How do you grip a surface where greasy side chains sit among charged ones? This site on a multiubiquitin domain-containing protein from an unclassified Hydrogenophaga has largely nonpolar strands bordered by loops bearing lysines and aspartates. A binder must cover the oily parts without stranding those charges away from water.

Target sequence: MTAENTSAAKDSDRKQVYKITIDKVHFDVLQPLISGAALLQLAGKVPVDQFGVYIKRKGAQPERIGLDEDVDLREPGVEHFVTLPLDQTEG

The starting design, a helical minibinder of 87 residues: SLYRSLARRIREIIRSFDSENFREELSQAKNPREFLREIAVQFLFVLMDEGDDEEVIEDFRKLVNFLREHGMDKTADDLIRQFEALQ

In silico complex, binder last:
């Protein structure tokens, strides 16, 4: 009889808070996917094209996150990020 | 562990900055500043895990000086600021 979907239960699960650090500063993120640009904006690193953001992966070298590249915060080991400013190269 | 091996490798790279071989390799890189920035990022993760060991601090100073030598004062300044925040 009740065709009511399980949205209420999924809403409870979707209200997860993802705790991350950017340059050792703690942030709460309310969505599972976040872009490199959004990480930089969250950390106050604007304009975003003047910074790089990197993820520390367990047991691996850090990887740079593209501005339009999404990171899945649900994956284990996706918690710590660092930024560095870009120095323009004049060749 | 693999992490400790990576930390040792990044510090060996920094200690080789004075070598003729490294400097020639750097001069031939397609983007020398980006190559150095990636080294700086790797070292930041070492600092976060290793703390303020005297040898780590010496490597940090060497890295900062080398970055400035290559016109990367913004990177060097931010690296120093991040190191001071770890104290």
């Amino acid at each position: 009889m009740t065709a009511e979907n399980t949205s209420a239960a999924k809403d409870s699960d979707r209200k997860q808070v993802y705790k991350i650090t950017i340059d050792k500063v703690h942030f709460d993120v309310l969505q599972p996917l976040i872009s490199g640009a959004a990480l930089l904006q969250l950390a106050g690193k604007v304009p975003v094209d003047q910074f790089g953001v990197y993820i520390k992966r367990k047991g691996a070298q850090p990887e740079r996150i593209g501005l339009d590249e999404d990171v899945d915060l649900r994956e284990p080991g996706v918690e710590h990020f660092v930024t560095l400013p870009l120095d323009q190269t004049e060749g | 562990s693999l992490y400790r091996s990576l930390a040792r490798r990044i510090r060996e790279i920094i200690r080789s900055f004075d070598s003729e071989n490294f400097r020639e390799e750097l001069s031939q890189a397609k983007n020398p500043r980006e190559f150095l920035r990636e080294i700086a990022v790797q070292f930041l993760f070492v600092l976060m895990d290793e703390g303020d060991d005297e040898e780590v601090i010496e490597d940090f100073r060497k890295l900062v000086n080398f970055l400035r030598e290559h016109g990367m004062d913004k990177t060097a300044d931010d690296l120093i600021r991040q190191f001071e925040a770890l104290q």

All structures here are modeled, so every effect on binding is a prediction rather than a measurement. Each design alters the parent, the best binder so far. Residues belong to the binder unless marked as the target's.

## Design 1: R33K and R81H

Problem: What happens when two arginines are replaced, through R33K in helix 3 and R81H in helix 5?

Solution: The pair ranks about level with the parent and is dropped. R33 grazes target D87, T89 and E90, while lysine grazes only T89. Neither residue at 81 makes a lasting contact, so there is probably little to lose.

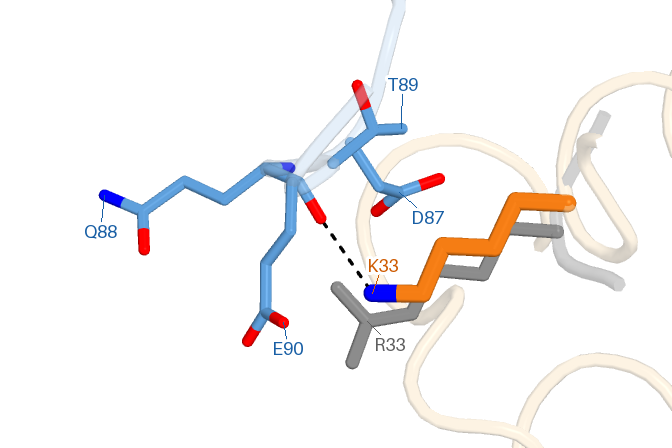
R33K near target D87, T89 and E90, with the old side chain gray, the new one orange and target residues blue. Here and below, any dashes link polar atoms that lie close in one sampled model; the discussion ignores those that don't recur across predictions.

## Design 2: R37F

Problem: Can an aromatic ring replace arginine at position 37 in helix 3?

Solution: R37F is predicted to diminish binding sharply. The arginine rests against target L84 and L86, close to the like charge of target R64. Phenylalanine removes that repulsion, yet the binder can no longer be placed reliably. Arginine's flexible reach or polar tip may matter here.

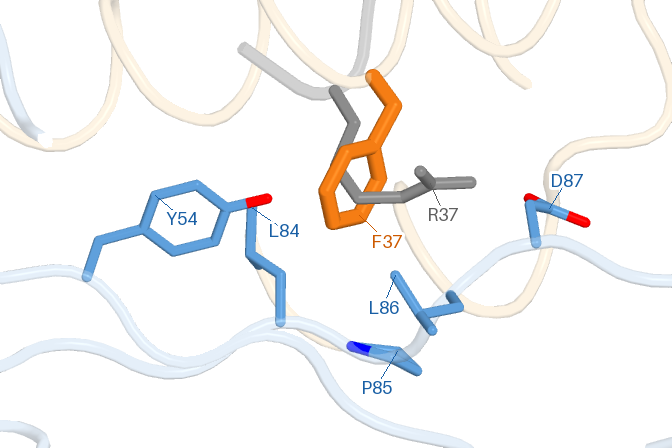
R37F beside target Y54, L84 and L86.

## Design 3: T75N

Problem: How does asparagine compare with threonine at position 75 in helix 5?

Solution: T75N leaves predicted binding essentially unchanged, and the parent stays. Asparagine keeps the hydrogen bond to the target's P85 backbone but gives up those to D87. Elsewhere, L44 gains contact with target V82, while E34 and D49 lose salt bridges to target R64 and K56. These polar links may be dispensable.

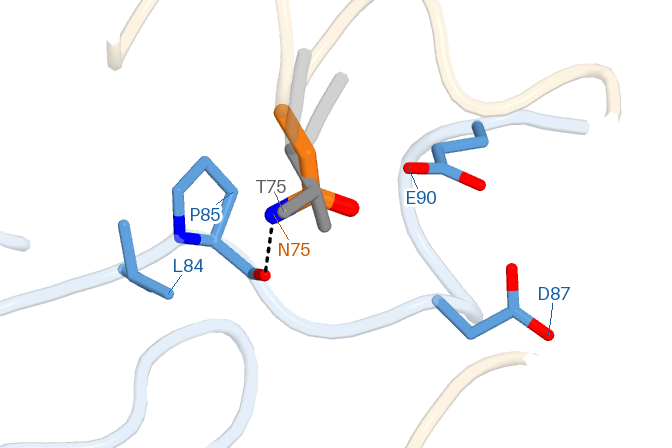
T75N with target P85 and D87.

## Design 4: V41P

Problem: What does proline do at position 41, within helix 3?

Solution: V41P brings a large predicted loss. Valine nestles against target Y54, P62 and L84, whereas the variant has no dependable bound arrangement. Proline lacks the backbone hydrogen that helices use for bonding, so it plausibly distorts the main contact helix.

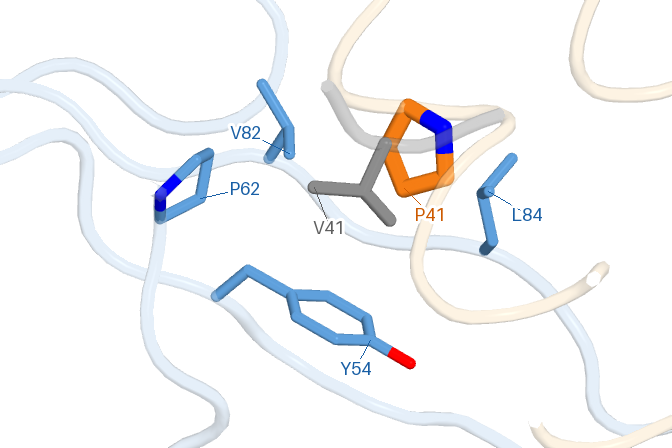
V41P laid onto the parent's pose, near target Y54, P62 and L84.

## Design 5: L44E

Problem: Does glutamate suit position 44, a turn further along helix 3?

Solution: L44E ranks far lower. Leucine lies against target L84, and with glutamate no convincing complex emerges. The likely cost is stripping water from a charge to press it against hydrocarbon.

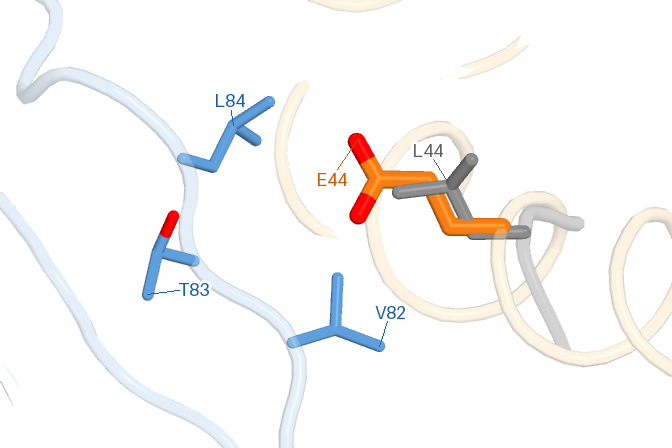
L44E facing target V82, T83 and L84.

## Design 6: V41F

Problem: What if position 41 stays nonpolar but grows into phenylalanine?

Solution: V41F is predicted to diminish binding greatly. Valine's fit against target Y54, P62 and L84 gives way to an uncertain placement of the binder. The ring may simply need more room than this spot offers.

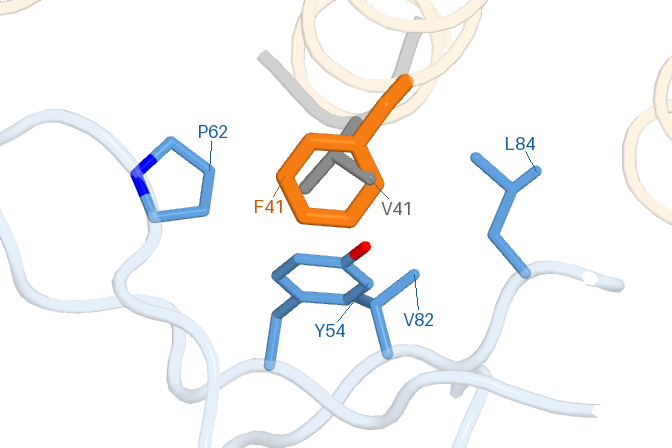
V41F among target Y54, P62, V82 and L84.

## Design 7: L86F

Problem: How does phenylalanine fare at position 86, near the end of helix 5?

Solution: L86F is predicted to boost binding and becomes the parent. Both side chains lean on target K24, and a flat ring may cover more of that lysine's hydrocarbon stem. L44 also picks up target V82, and the E34 and D49 salt bridges disappear, but those same shifts accompany T75N without any gain.

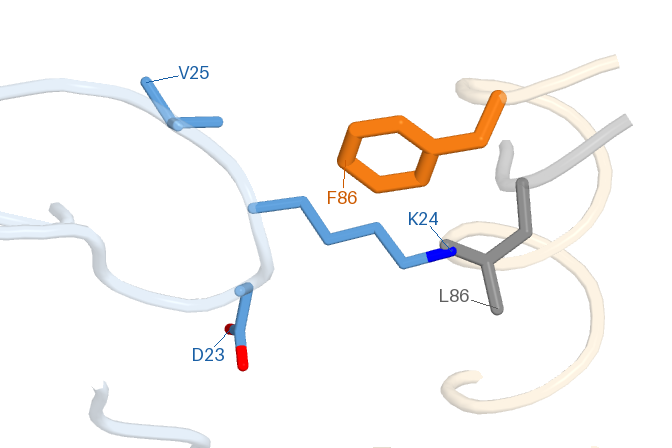
L86F next to target D23, K24 and V25.

## Design 8: R37E

Problem: What follows from reversing the charge at position 37?

Solution: R37E causes a steep predicted loss. In this parent, arginine contacts target L86; the glutamate variant finds no reliable pose. Repulsion from target D87 could contribute, but neutral phenylalanine also fares badly, which points to losing arginine itself.

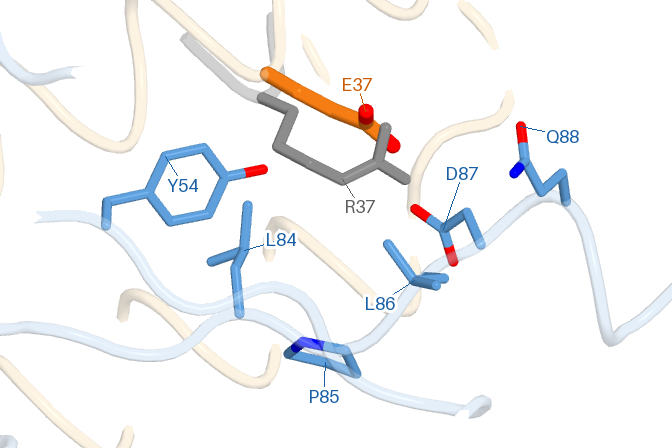
R37E near target Y54, L86 and D87.

## Design 9: L47I

Problem: Does swapping leucine for its isomer matter at position 47 in helix 3?

Solution: L47I makes no appreciable difference to the ranking and is left behind. Leucine only brushes target K24, and isoleucine has no persistent partner, consistent with a peripheral position.

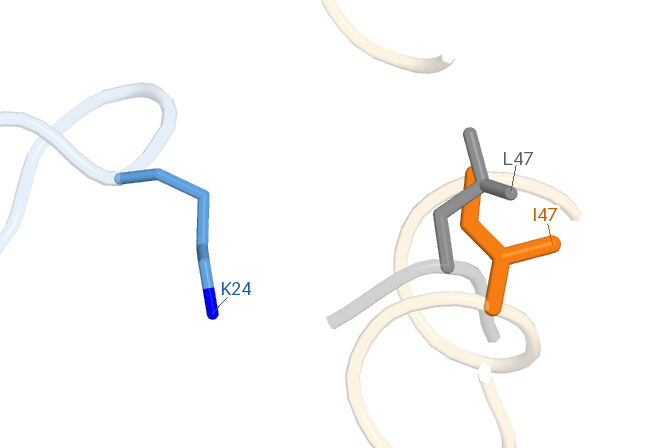
L47I and target K24.

## Design 10: F60L

Problem: What comes of trimming phenylalanine to leucine at position 60 in helix 4?

Solution: F60L ranks higher and is carried forward. Neither side chain has a steady hold on the target. Elsewhere, Y3 meets target K56, M48 gains a backbone hydrogen bond with target K24, and V41 leaves target L84. Repacking within the binder might adjust its binding face, though no direct contact explains the gain.

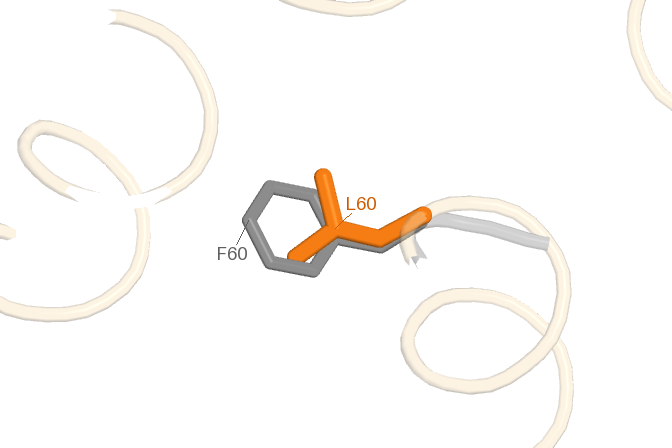
F60L, with no target residue close enough to draw.

## Design 11: M72L and D78S

Problem: What is the joint effect of M72L in a loop and D78S in helix 5?

Solution: Together they give a predicted gain, and both enter the parent. Position 72 trades a glancing contact with target D87 for one with E90. Serine 78 keeps aspartate's contact with target P85 but not L84. R37 gains a hydrogen bond to target Y54, while K74 and T75 lose theirs to target D87. Removing a charge beside nonpolar residues may help, but neither change is tested alone.

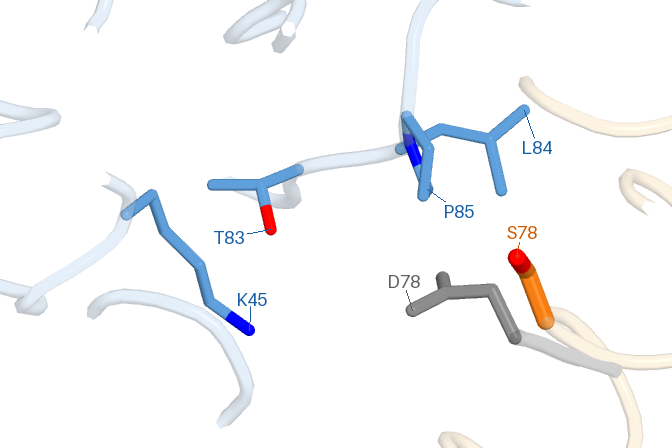
D78S beside target L84 and P85.

## Design 12: Y3W

Problem: How does tryptophan compare with tyrosine at loop position 3?

Solution: Y3W ranks far below the parent. Either ring lies against target K56. V41 gains contact with target P62, while R37 loses its hydrogen bond to target Y54. The larger ring may nudge the interface, but these modest shifts do not fully explain the drop.

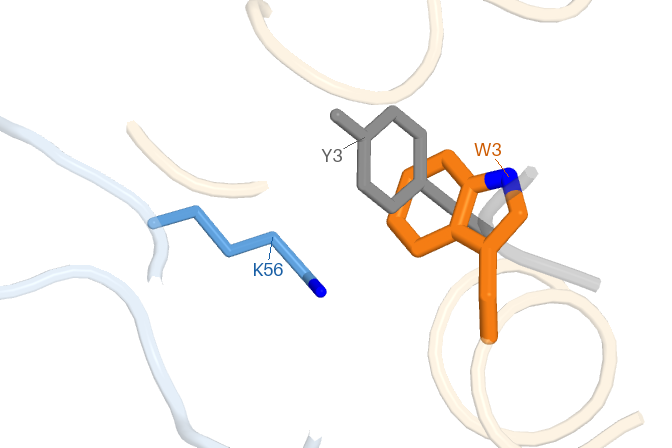
Y3W by target K56, with the old binder laid onto the new pose.

## Design 13: F45Q

Problem: Can glutamine stand in for phenylalanine at position 45 in helix 3?

Solution: The predicted loss from F45Q is large. The ring spans target Y54, I55, K56, P62 and V82, whereas glutamine merely skims K56. The binder shifts: E34 engages target Y54 and R64, but Y3, R37 and L44 lose their respective links to target K56, P85 and V82. F45 appears to be a hydrophobic anchor.

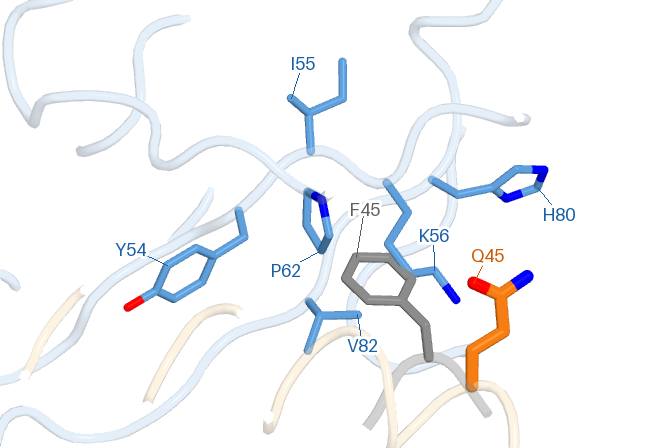
F45Q amid target Y54, I55, K56, P62 and V82.

## Design 14: D73N

Problem: Does neutralizing aspartate 73 in helix 5 have an effect?

Solution: D73N is predicted to boost binding, making it the new parent. Aspartate lightly touches target E90, while asparagine has no regular contact, and R33 now settles against target D87. Less negative charge near this acidic stretch is a plausible explanation.

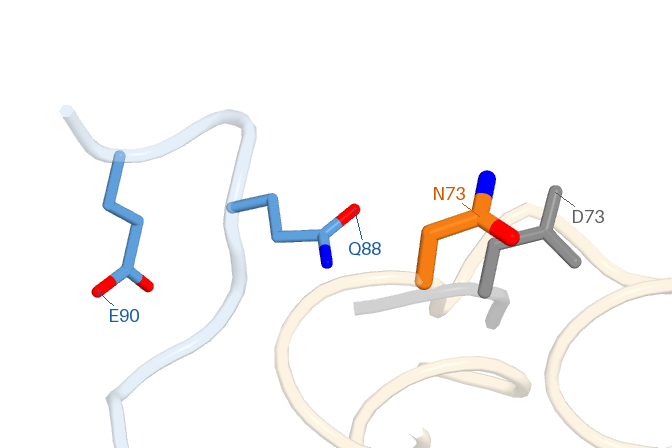
D73N near target Q88 and E90.

## Design 15: T75I

Problem: What if position 75 takes nonpolar isoleucine?

Solution: T75I roughly ties with the parent, so threonine stays. Both residues contact target L84, although R33 loses its packing against target D87. Along with T75N, this suggests a tolerant position.

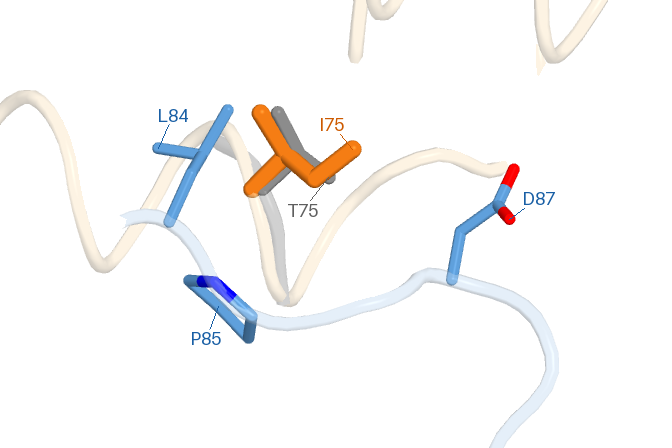
T75I alongside target L84, P85 and D87.

## Design 16: V41A and K74E

Problem: How do V41A in helix 3 and K74E in helix 5 work together?

Solution: The pair ranks lower and is set aside. Alanine retains valine's contact with target Y54. Unlike lysine, which has no stable partner, glutamate meets target P85 and D87, making a backbone hydrogen bond to D87 but bringing like charges together. R33 loses its salt bridge to target D87, and R37 its hydrogen bond to target P85. Repulsion, reduced packing at 41, or both could be responsible.

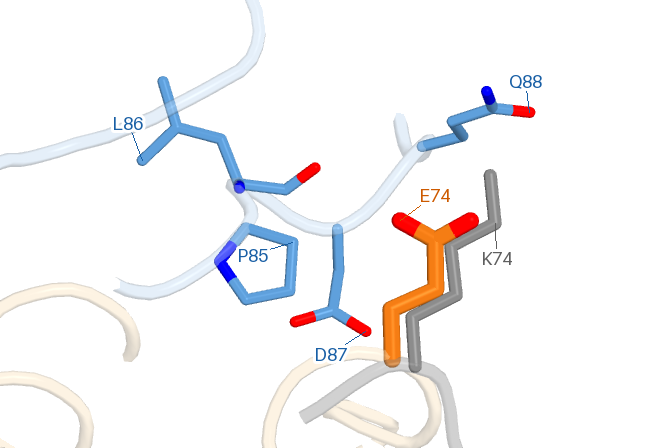
K74E with target P85 and D87.

## Design 17: L44Q and L72F

Problem: What results from pairing polar L44Q in helix 3 with aromatic L72F in the loop?

Solution: The combination is predicted to diminish binding substantially. Glutamine keeps leucine's contacts with target V82 and L84 and adds a hydrogen bond to the target's T83 backbone. Position 72 remains marginal, grazing target D87 and now E90, while R33 and R37 stop packing against target D87. Given L44E, polarity at 44 is the likelier culprit, though the changes are not separated.

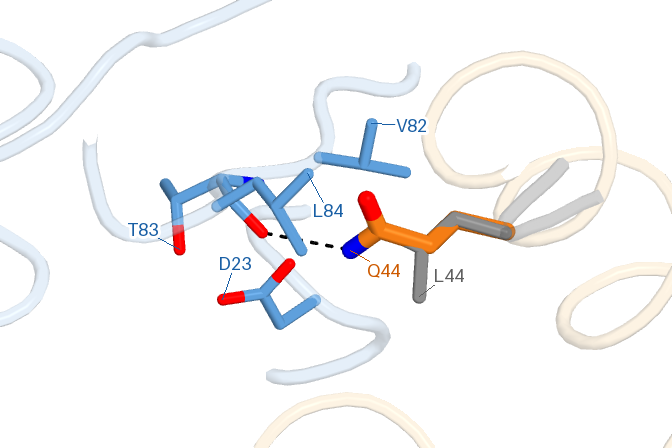
L44Q facing target V82, T83 and L84.

## What this target wants

The best design overall is design 14, which carries F60L, M72L, D73N, D78S and L86F. It ranks far higher than the start, and its interface is predicted with confidence.

Final sequence: SLYRSLARRIREIIRSFDSENFREELSQAKNPREFLREIAVQFLFVLMDEGDDEEVIEDLRKLVNFLREHGLNKTADSLIRQFEAFQ

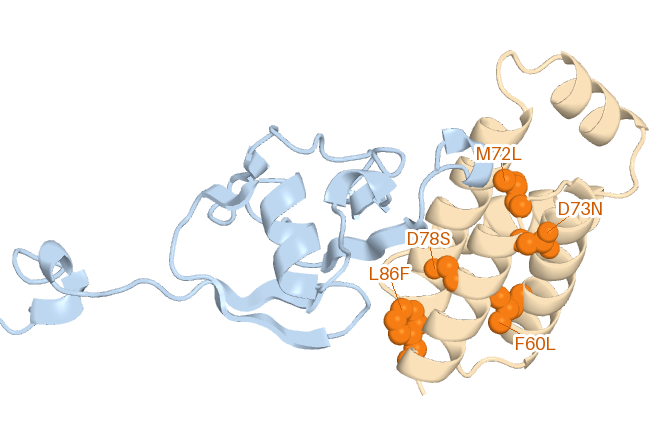
The final complex, with the target pale blue, the binder pale orange and side chains that differ from the start as orange spheres.

The predictions favor a nonpolar face on helix 3: an aromatic F45 reaching from target Y54 and K56 to P62 and V82, a compact V41 against target Y54, and an aliphatic L44 over target V82 and L84. M48 extends this face to target K24 and H80, though it is never varied. At 37 they favor arginine, which hydrogen-bonds to the target's Y54 and P85 backbone.

Around the rim, the preference is for phenylalanine at 86 against target K24, tyrosine over tryptophan at 3 against target K56, and neutral asparagine at 73. L72 and S78 are favored as a pair, and L60 seems to help indirectly. Positions 47 and 75 tolerate the alternatives tried.

The predictions argue against proline or a bulky ring at 41, polar side chains at 44 or 45, replacing R37 and, more tentatively, adding negative charge near target D87.